A phenylalanine, set among short helices and within reach of all three binder helices, was the most distinctive residue of the site. It belonged to the target, an alpha/beta hydrolase fold protein from Maricaulaceae.

The target sequence, possibly one domain of the protein, was: MSDLRPETRRFTLPDGEISALVWPKPGATRLIFLHGNGFNALSGKKLLERLADHYEIIAPDLRGHGATTLPADPARHRDWYVYTRDMKAMLDQLDDRPFVLAGHSMGGVIALLTAEKLETKPLGLALIDPVILPGGFYAFNHTPLWHLTWRRFPLVQGALRRGNFWPEVQAVKARYASRPPFSYWATGVLDDYLAGGLKPVEGGFALACDPHWEAANYASHRHDPVRAARRAGAPITVLKAEKASTVRDEAGLKRAGAVITPLPGHSHLAPMENPAACAEWIAGVVEGF

The starting minibinder, 63 residues long, was: MKKRSKKDKKLEELLVKIFKKRFPNYSEKDIRKVVRWILFGEDPNSEKVKKMLKELQDFMENN

A model of the two together, with the target as the first chain:
Amino acid sequence: MSDLRPETRRFTLPDGEISALVWPKPGATRLIFLHGNGFNALSGKKLLERLADHYEIIAPDLRGHGATTLPADPARHRDWYVYTRDMKAMLDQLDDRPFVLAGHSMGGVIALLTAEKLETKPLGLALIDPVILPGGFYAFNHTPLWHLTWRRFPLVQGALRRGNFWPEVQAVKARYASRPPFSYWATGVLDDYLAGGLKPVEGGFALACDPHWEAANYASHRHDPVRAARRAGAPITVLKAEKASTVRDEAGLKRAGAVITPLPGHSHLAPMENPAACAEWIAGVVEGF
Amino acid sequence: MKKRSKKDKKLEELLVKIFKKRFPNYSEKDIRKVVRWILFGEDPNSEKVKKMLKELQDFMENN
Repeated sequence: MSDLRPETRRFTLPDGEISALVWPKPGATRLIFLHGNGFNALSGKKLLERLADHYEIIAPDLRGHGATTLPADPARHRDWYVYTRDMKAMLDQLDDRPFVLAGHSMGGVIALLTAEKLETKPLGLALIDPVILPGGFYAFNHTPLWHLTWRRFPLVQGALRRGNFWPEVQAVKARYASRPPFSYWATGVLDDYLAGGLKPVEGGFALACDPHWEAANYASHRHDPVRAARRAGAPITVLKAEKASTVRDEAGLKRAGAVITPLPGHSHLAPMENPAACAEWIAGVVEGF
Repeated sequence: MKKRSKKDKKLEELLVKIFKKRFPNYSEKDIRKVVRWILFGEDPNSEKVKKMLKELQDFMENN
């Protein structure tokens, strides 16, 4: 399979631009791939290039990530429908063709929320370890006690503690490459992630996804992904990681009609650990749509 | 019995403490049921217990 180079395309919105990687494929079914919190479109390059012989691929940088310039204000962030509105605006600028929504982690939930709100439905959804938390958690997010406690949640604390300045890219790579979880990533994935995940600043580089925006995503759950799954209007397929999975309401997804396939030997970060296996799974389920 | 991390146990105890202060008339057993529903998805099988979250939502909407 050849290693095709993607193009960059920009989609203008009233408050900035969505930047997306595009692997063109005239006449083919379109596959839209949505990355997870703190990642970017280049994070998926090893996975997506394996699909580029068969699909037109569009991989946007989500708001607050990569090269997308849309405002990302943590103080106003409440739920992930902000990303759904962005995806609808991007889709309105594309020609008509059959399409699939795919996504990892947060991006998997954005795919569900987007399918829920689209009039023209995708052929199906291919979701890699989407963030499906218990129903009580989503109910709690609507209460004042959530406001008082959200900073105490470990993922929020972890995001807020991320280093956000380096004099050069090699310093970031040196810090990450020998440490879990990055040491488990397939060859070249860390380089791809850093290529899209750092921006130049005075004297060096900062994270393209501000740690406060990443933390705000972990704190902003006023949506309901199982309800969105019931309303998606398209087949839902899920690849569930064996280790540290965020698919924590499997029963709710199954009642919504989702087909869940376990992925042994991999964590929540499976797309980075084994891009090939994830691409094979996506291709397999898309064929059945 | 599900295995839980040290971080999960610490978060459970934090939420139990906060809920006990807000709902002094509920038993610690009932408070722990709603906390476990929030964190781990364990259904409390009690509409009385689930009402704690509804009461909090109603307070926020009236302010």

That phenylalanine, target F140, met binder L15, F19, I38 and L53. Around it, the binder's first helix lay along target L145, T149 and R152 to P154, its second against G135 to F137, and its third, with the following loop, against A139 and H142 to L145. All structures and outcomes here were computed, and none was measured in a laboratory. Each mutant was made from, and compared with, the best design so far, termed the baseline.

## Mutant 1: L56->Y

The call for L56->Y was that predicted binding went down. In the third helix, L56 had rested on target T143 and L145. The mutant could not be placed reliably, so a poor fit for the larger ring was only an inference.

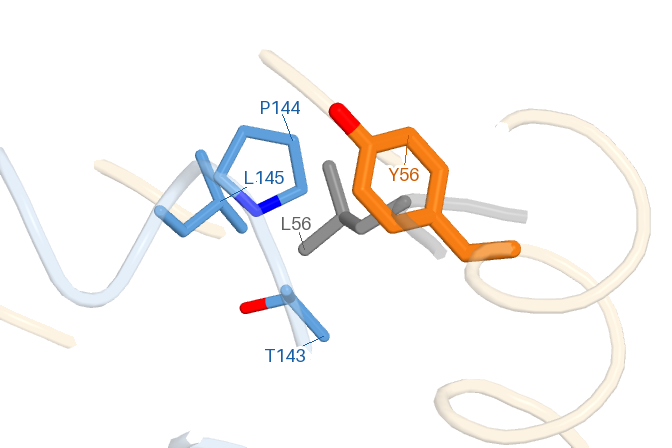
L56->Y is shown with the old side chain in gray, the new one in orange, and target T143, P144 and L145 in blue. Throughout, dashed lines are the polar contacts of just the one model drawn; the text follows the consensus of the predictions, so the two can differ.

## Mutant 2: L11->A and N63->S

Our model estimated that L11->A with N63->S diminished binding. L11, in the first helix, had touched target F153, while the terminal N63 had no stable partner. Alanine probably covered that ring less well, but the binding geometry was uncertain and neither mutation was isolated.

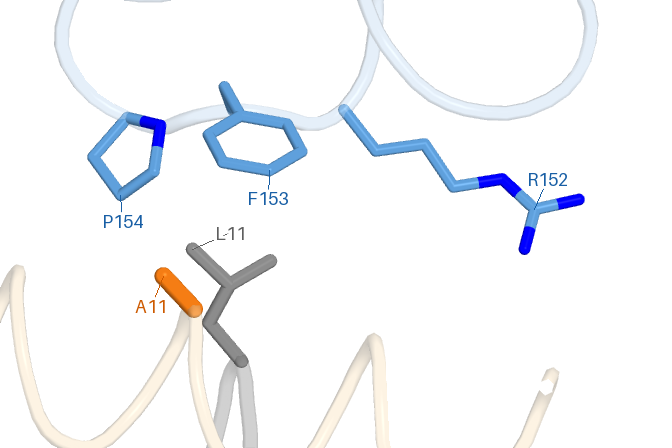
L11->A is shown beside target R152, F153 and P154.

## Mutant 3: I18->E and L56->F

The computed annotation for I18->E with L56->F was affinity-reducing. Both original residues had leaned on target L145, and L56 also on T143. No dependable complex emerged, and either a charge beside the target leucine or the bulky ring could have been responsible.

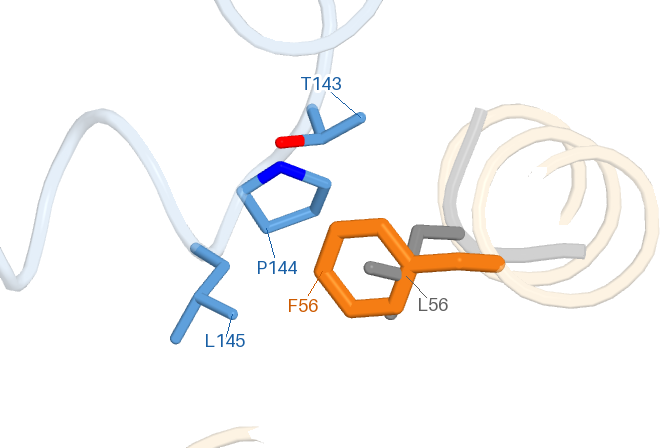
L56->F, one mutation of the pair, is shown with target T143, P144 and L145.

## Mutant 4: L56->F

For L56->F alone, predicted binding was down, again without a trustworthy placement against target T143 and L145. Phenylalanine lacks the hydroxyl of tyrosine, so their shared outcome suggested that the aromatic ring itself suited this position poorly.

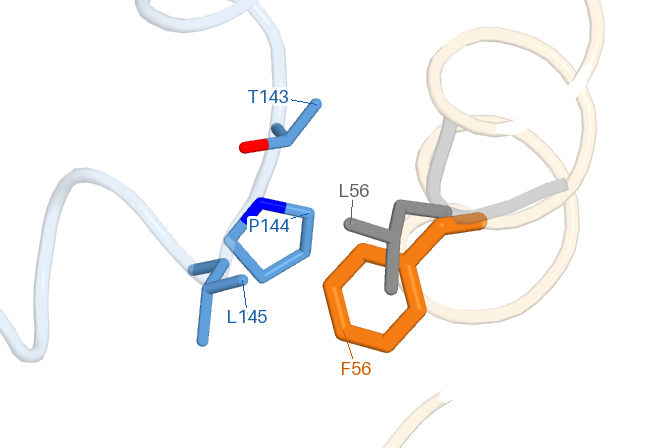
L56->F is shown near target T143, P144 and L145.

## Mutant 5: L11->V and F19->N

L11->V with F19->N was estimated to diminish binding sharply. L11 had met target F153, and F19, further along the first helix, had covered target F140 and L145. Putting a small polar amide on that hydrophobic patch seemed costly, although the complex was poorly defined and the shorter valine may have contributed.

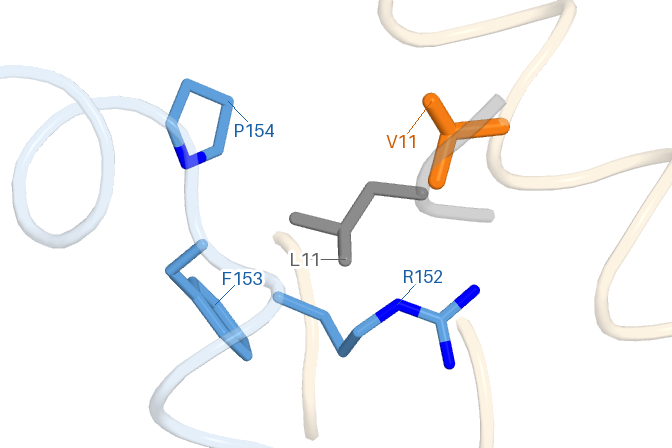
L11->V is shown laid onto the earlier design's pose, with target R152, F153 and P154.

## Mutant 6: G41->V and M60->F

The prediction marked G41->V with M60->F as strongly affinity-reducing. Both positions lay in binder loops, where G41 had grazed target P134 and M60 had spanned H142, T143 and P144. Valine may have strained a turn that needed glycine, or phenylalanine crowded the target, but no reliable structure distinguished these explanations.

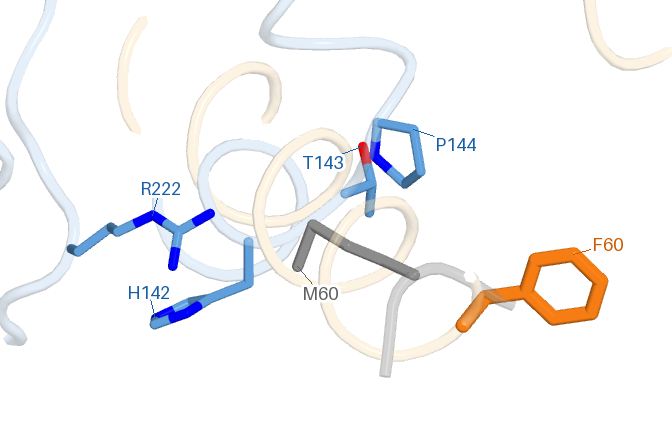
M60->F is shown laid onto the earlier design's pose, with target H142, T143, P144 and R222.

## Mutant 7: L15->A

The call for L15->A was a steep fall in predicted binding. From the first helix, L15 had bridged target F140 and T149, and with alanine the binder found no convincing position. This single mutation implied that the leucine's hydrophobic bulk was central to the interface.

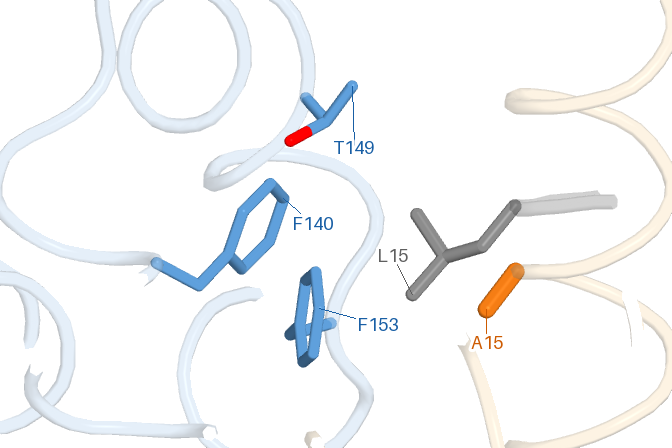
L15->A is shown with target F140, T149 and F153.

## Mutant 8: L56->M

Our model estimated that L56->M weakened binding. Methionine kept the contacts with target T143 and L145, while binder R22 gained L145 and binder M60 lost H142. These small shifts did not clearly explain the loss. The starting design remained the baseline.

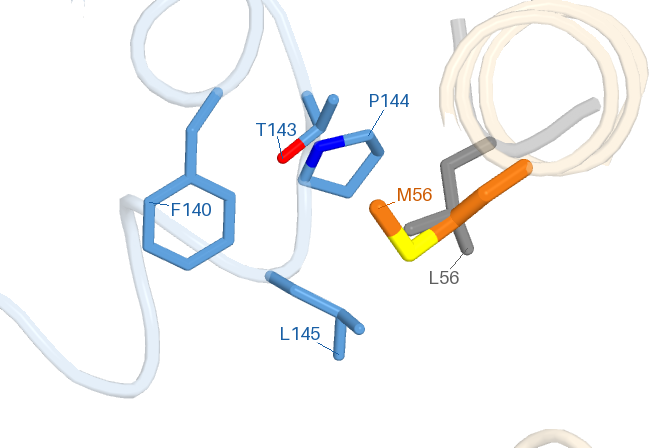
L56->M is shown among target F140, T143, P144 and L145.

## Mutant 9: M60->S

The computed annotation for M60->S was affinity-enhancing. Methionine had touched target H142, T143 and P144, whereas serine reached only P144, so lost contact did not mean a poorer design. A small polar residue perhaps let the loop settle more easily, an idea compatible with the earlier loss involving phenylalanine. This mutant became the baseline.

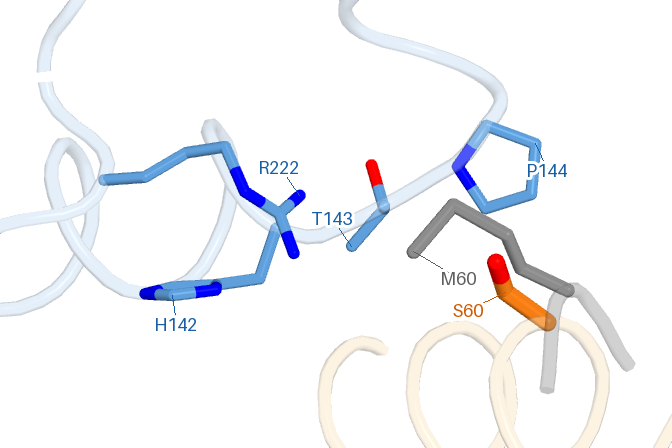
M60->S is shown with target H142, T143, P144 and R222.

## Mutant 10: K7->E

For K7->E, predicted binding was essentially flat. Lysine and glutamate both lay against target P154 from early in the first helix, presumably through the aliphatic stem they share. The mutation was not carried forward.

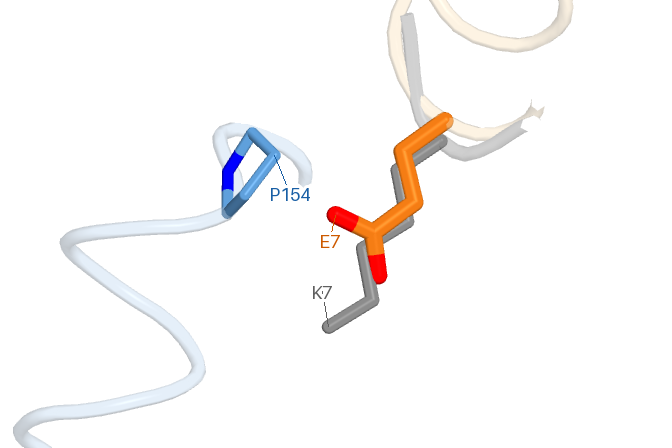
K7->E is shown next to target P154.

## Mutant 11: L11->A and F59->Y

L11->A with F59->Y was estimated to diminish binding. In this baseline L11 touched target R152 and F153, and alanine retained only F153. Loop residue 59, previously without a steady partner, reached target P144 as tyrosine.

Elsewhere, binder D8 formed a salt bridge with target R248, and binder L14 and L15 gained F153. However, L15 left target T149, and binder L53 and Q57 both lost A139. The new contacts apparently did not repay those losses, and both mutations were dropped.

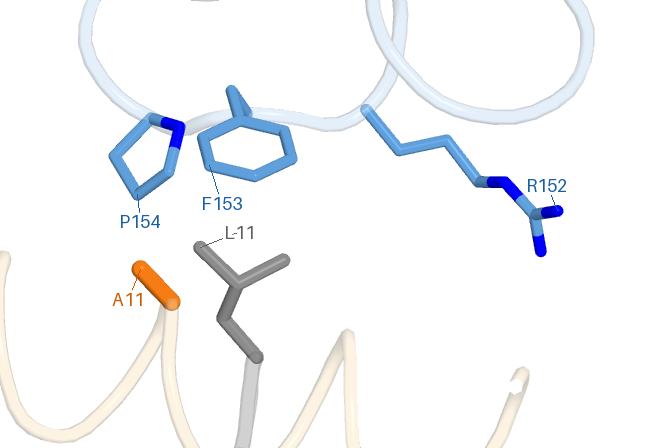
L11->A is shown with target R152, F153 and P154.

## Mutant 12: L14->P and L53->K

The prediction classed L14->P with L53->K as affinity-reducing. Proline still touched target R152, but lysine gave up the hold that L53 had on target G136, A139 and F140. Other contacts shifted too: binder I18 lost target L145, while binder I38 gained a backbone hydrogen bond to F137. A charge facing a hydrophobic patch and a proline within a helix were both plausible causes.

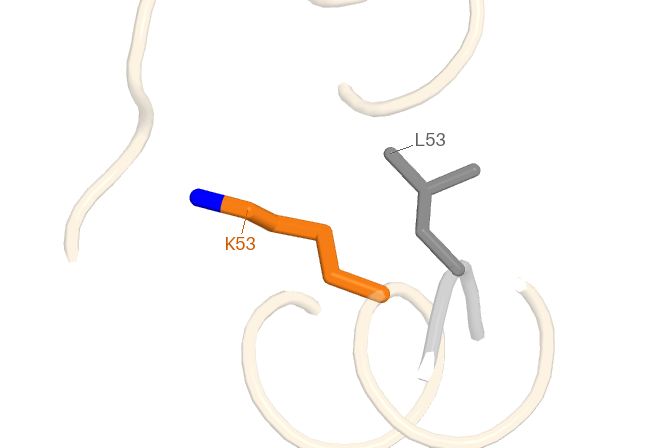
L53->K is shown with the old binder laid onto the new pose and no target residue near enough to draw.

## Mutant 13: K2->Y and L14->A

The call for K2->Y with L14->A was little change in predicted binding. Position 2 had no lasting target contact in either form, and alanine met target R152 as leucine had. The leucine's bulk at position 14 thus appeared dispensable, unlike that at position 15. The baseline stayed as it was.

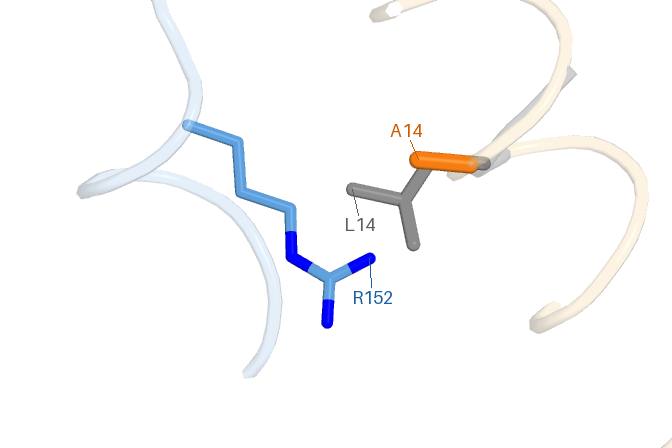
L14->A is shown beside target R152.

## Mutant 14: L14->Y and L56->Q

Our model estimated that L14->Y with L56->Q boosted binding. Tyrosine kept target R152 and extended to T149, while glutamine kept T143 and released L145. In the binder's tail, S60 left target P144, and D58 gained backbone hydrogen bonds to target H142 and R222, plus a salt bridge with R222.

The benefit could have come from the tyrosine's reach or from the newly anchored tail, so neither mutation could be credited alone. Leucine was evidently not indispensable at position 56. Both mutations entered the baseline.

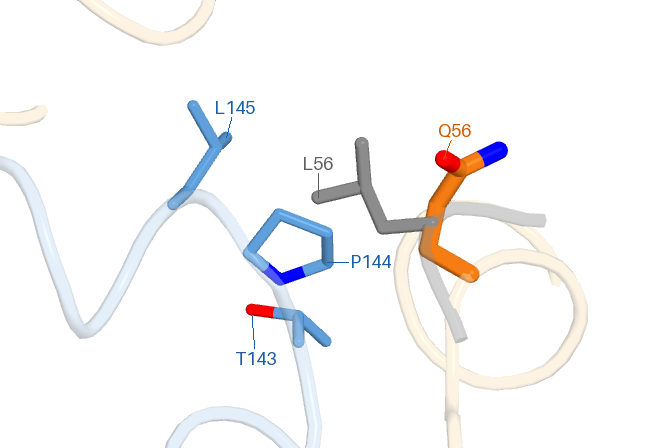
L56->Q is shown with target T143, P144 and L145.

## Mutant 15: K2->Y and K7->E

The computed annotation for K2->Y with K7->E was affinity-enhancing. Position 2 still had no steady partner, and position 7 still touched target P154. In this baseline, however, K7 lay close to the likewise positive target R161, and glutamate removed that pairing. Relief of repulsion might explain the contrast with the neutral result for K7->E earlier, though a role for Y2 was not excluded. Both mutations were kept.

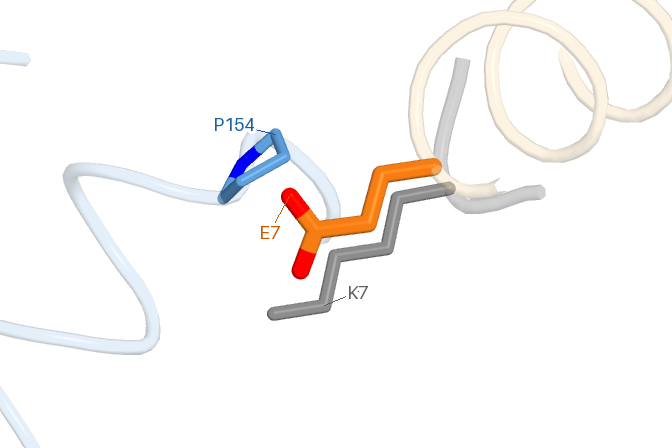
K7->E is shown against target P154.

## Mutant 16: N63->S

For N63->S, predicted binding was down. Neither residue engaged the target consistently from the binder's terminus, so the contacts offered no explanation. The result also cautioned against blaming mutant 2 wholly on L11->A. N63 was retained.

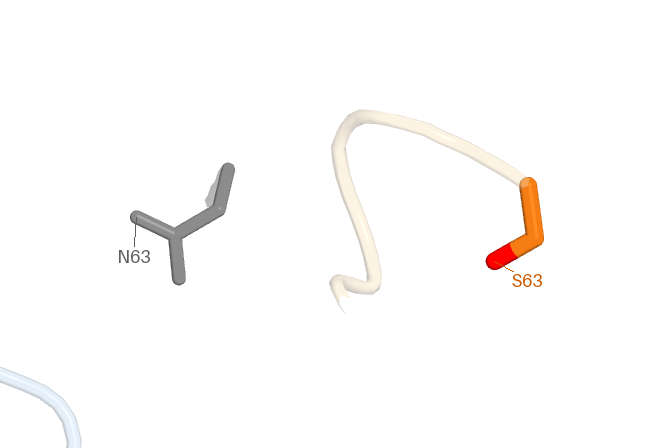
N63->S is shown with the old binder laid onto the new pose and no target residue close enough to draw.

## What the target favored

The best design was mutant 15, which carried K2->Y, K7->E, L14->Y, L56->Q and M60->S. It was predicted to bind far better than the start, through a confidently modelled interface.

Its sequence was: MYKRSKEDKKLEEYLVKIFKKRFPNYSEKDIRKVVRWILFGEDPNSEKVKKMLKEQQDFSENN

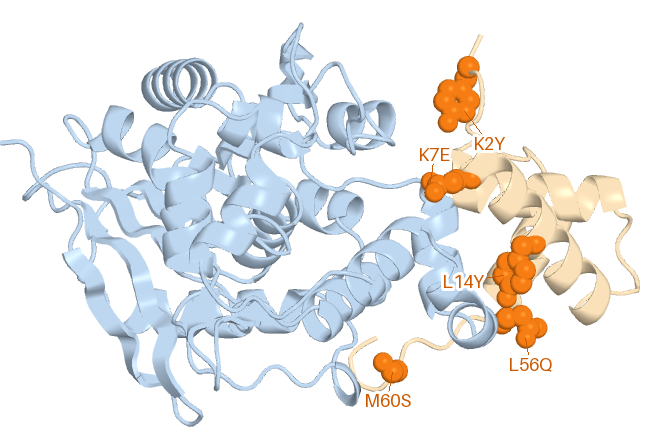
The final complex is shown with the target in pale blue, the binder in pale orange, and side chains that differ from the start as orange spheres.

The predictions favored a hydrophobic core around target F140, supplied by binder L15, F19, I38 and L53, with L11 and L39 covering target F153 and W37 lying over G135 and G136. Only L15 was tested alone. Support for L11, I18, F19 and L53 came from paired mutations, and the second helix was never varied.

At the rim, they favored polar side chains. In the final model, binder Y14 rested on target T149 and R152 and hydrogen-bonded to the L148 backbone, while E7 avoided a positive charge near target R161. Binder Q56 and the small S60 accompanied a tail in which Q57 hydrogen-bonded to target A139, D58 did so to H142 and R222, and E61 formed a salt bridge with R78.

The predictions argued against shrinking the binder's core residues or making them polar, and against an aromatic residue or methionine at position 56 or serine at 63. On the weaker evidence of paired mutations, they also disfavored proline at 14, valine at 41 and phenylalanine at 60.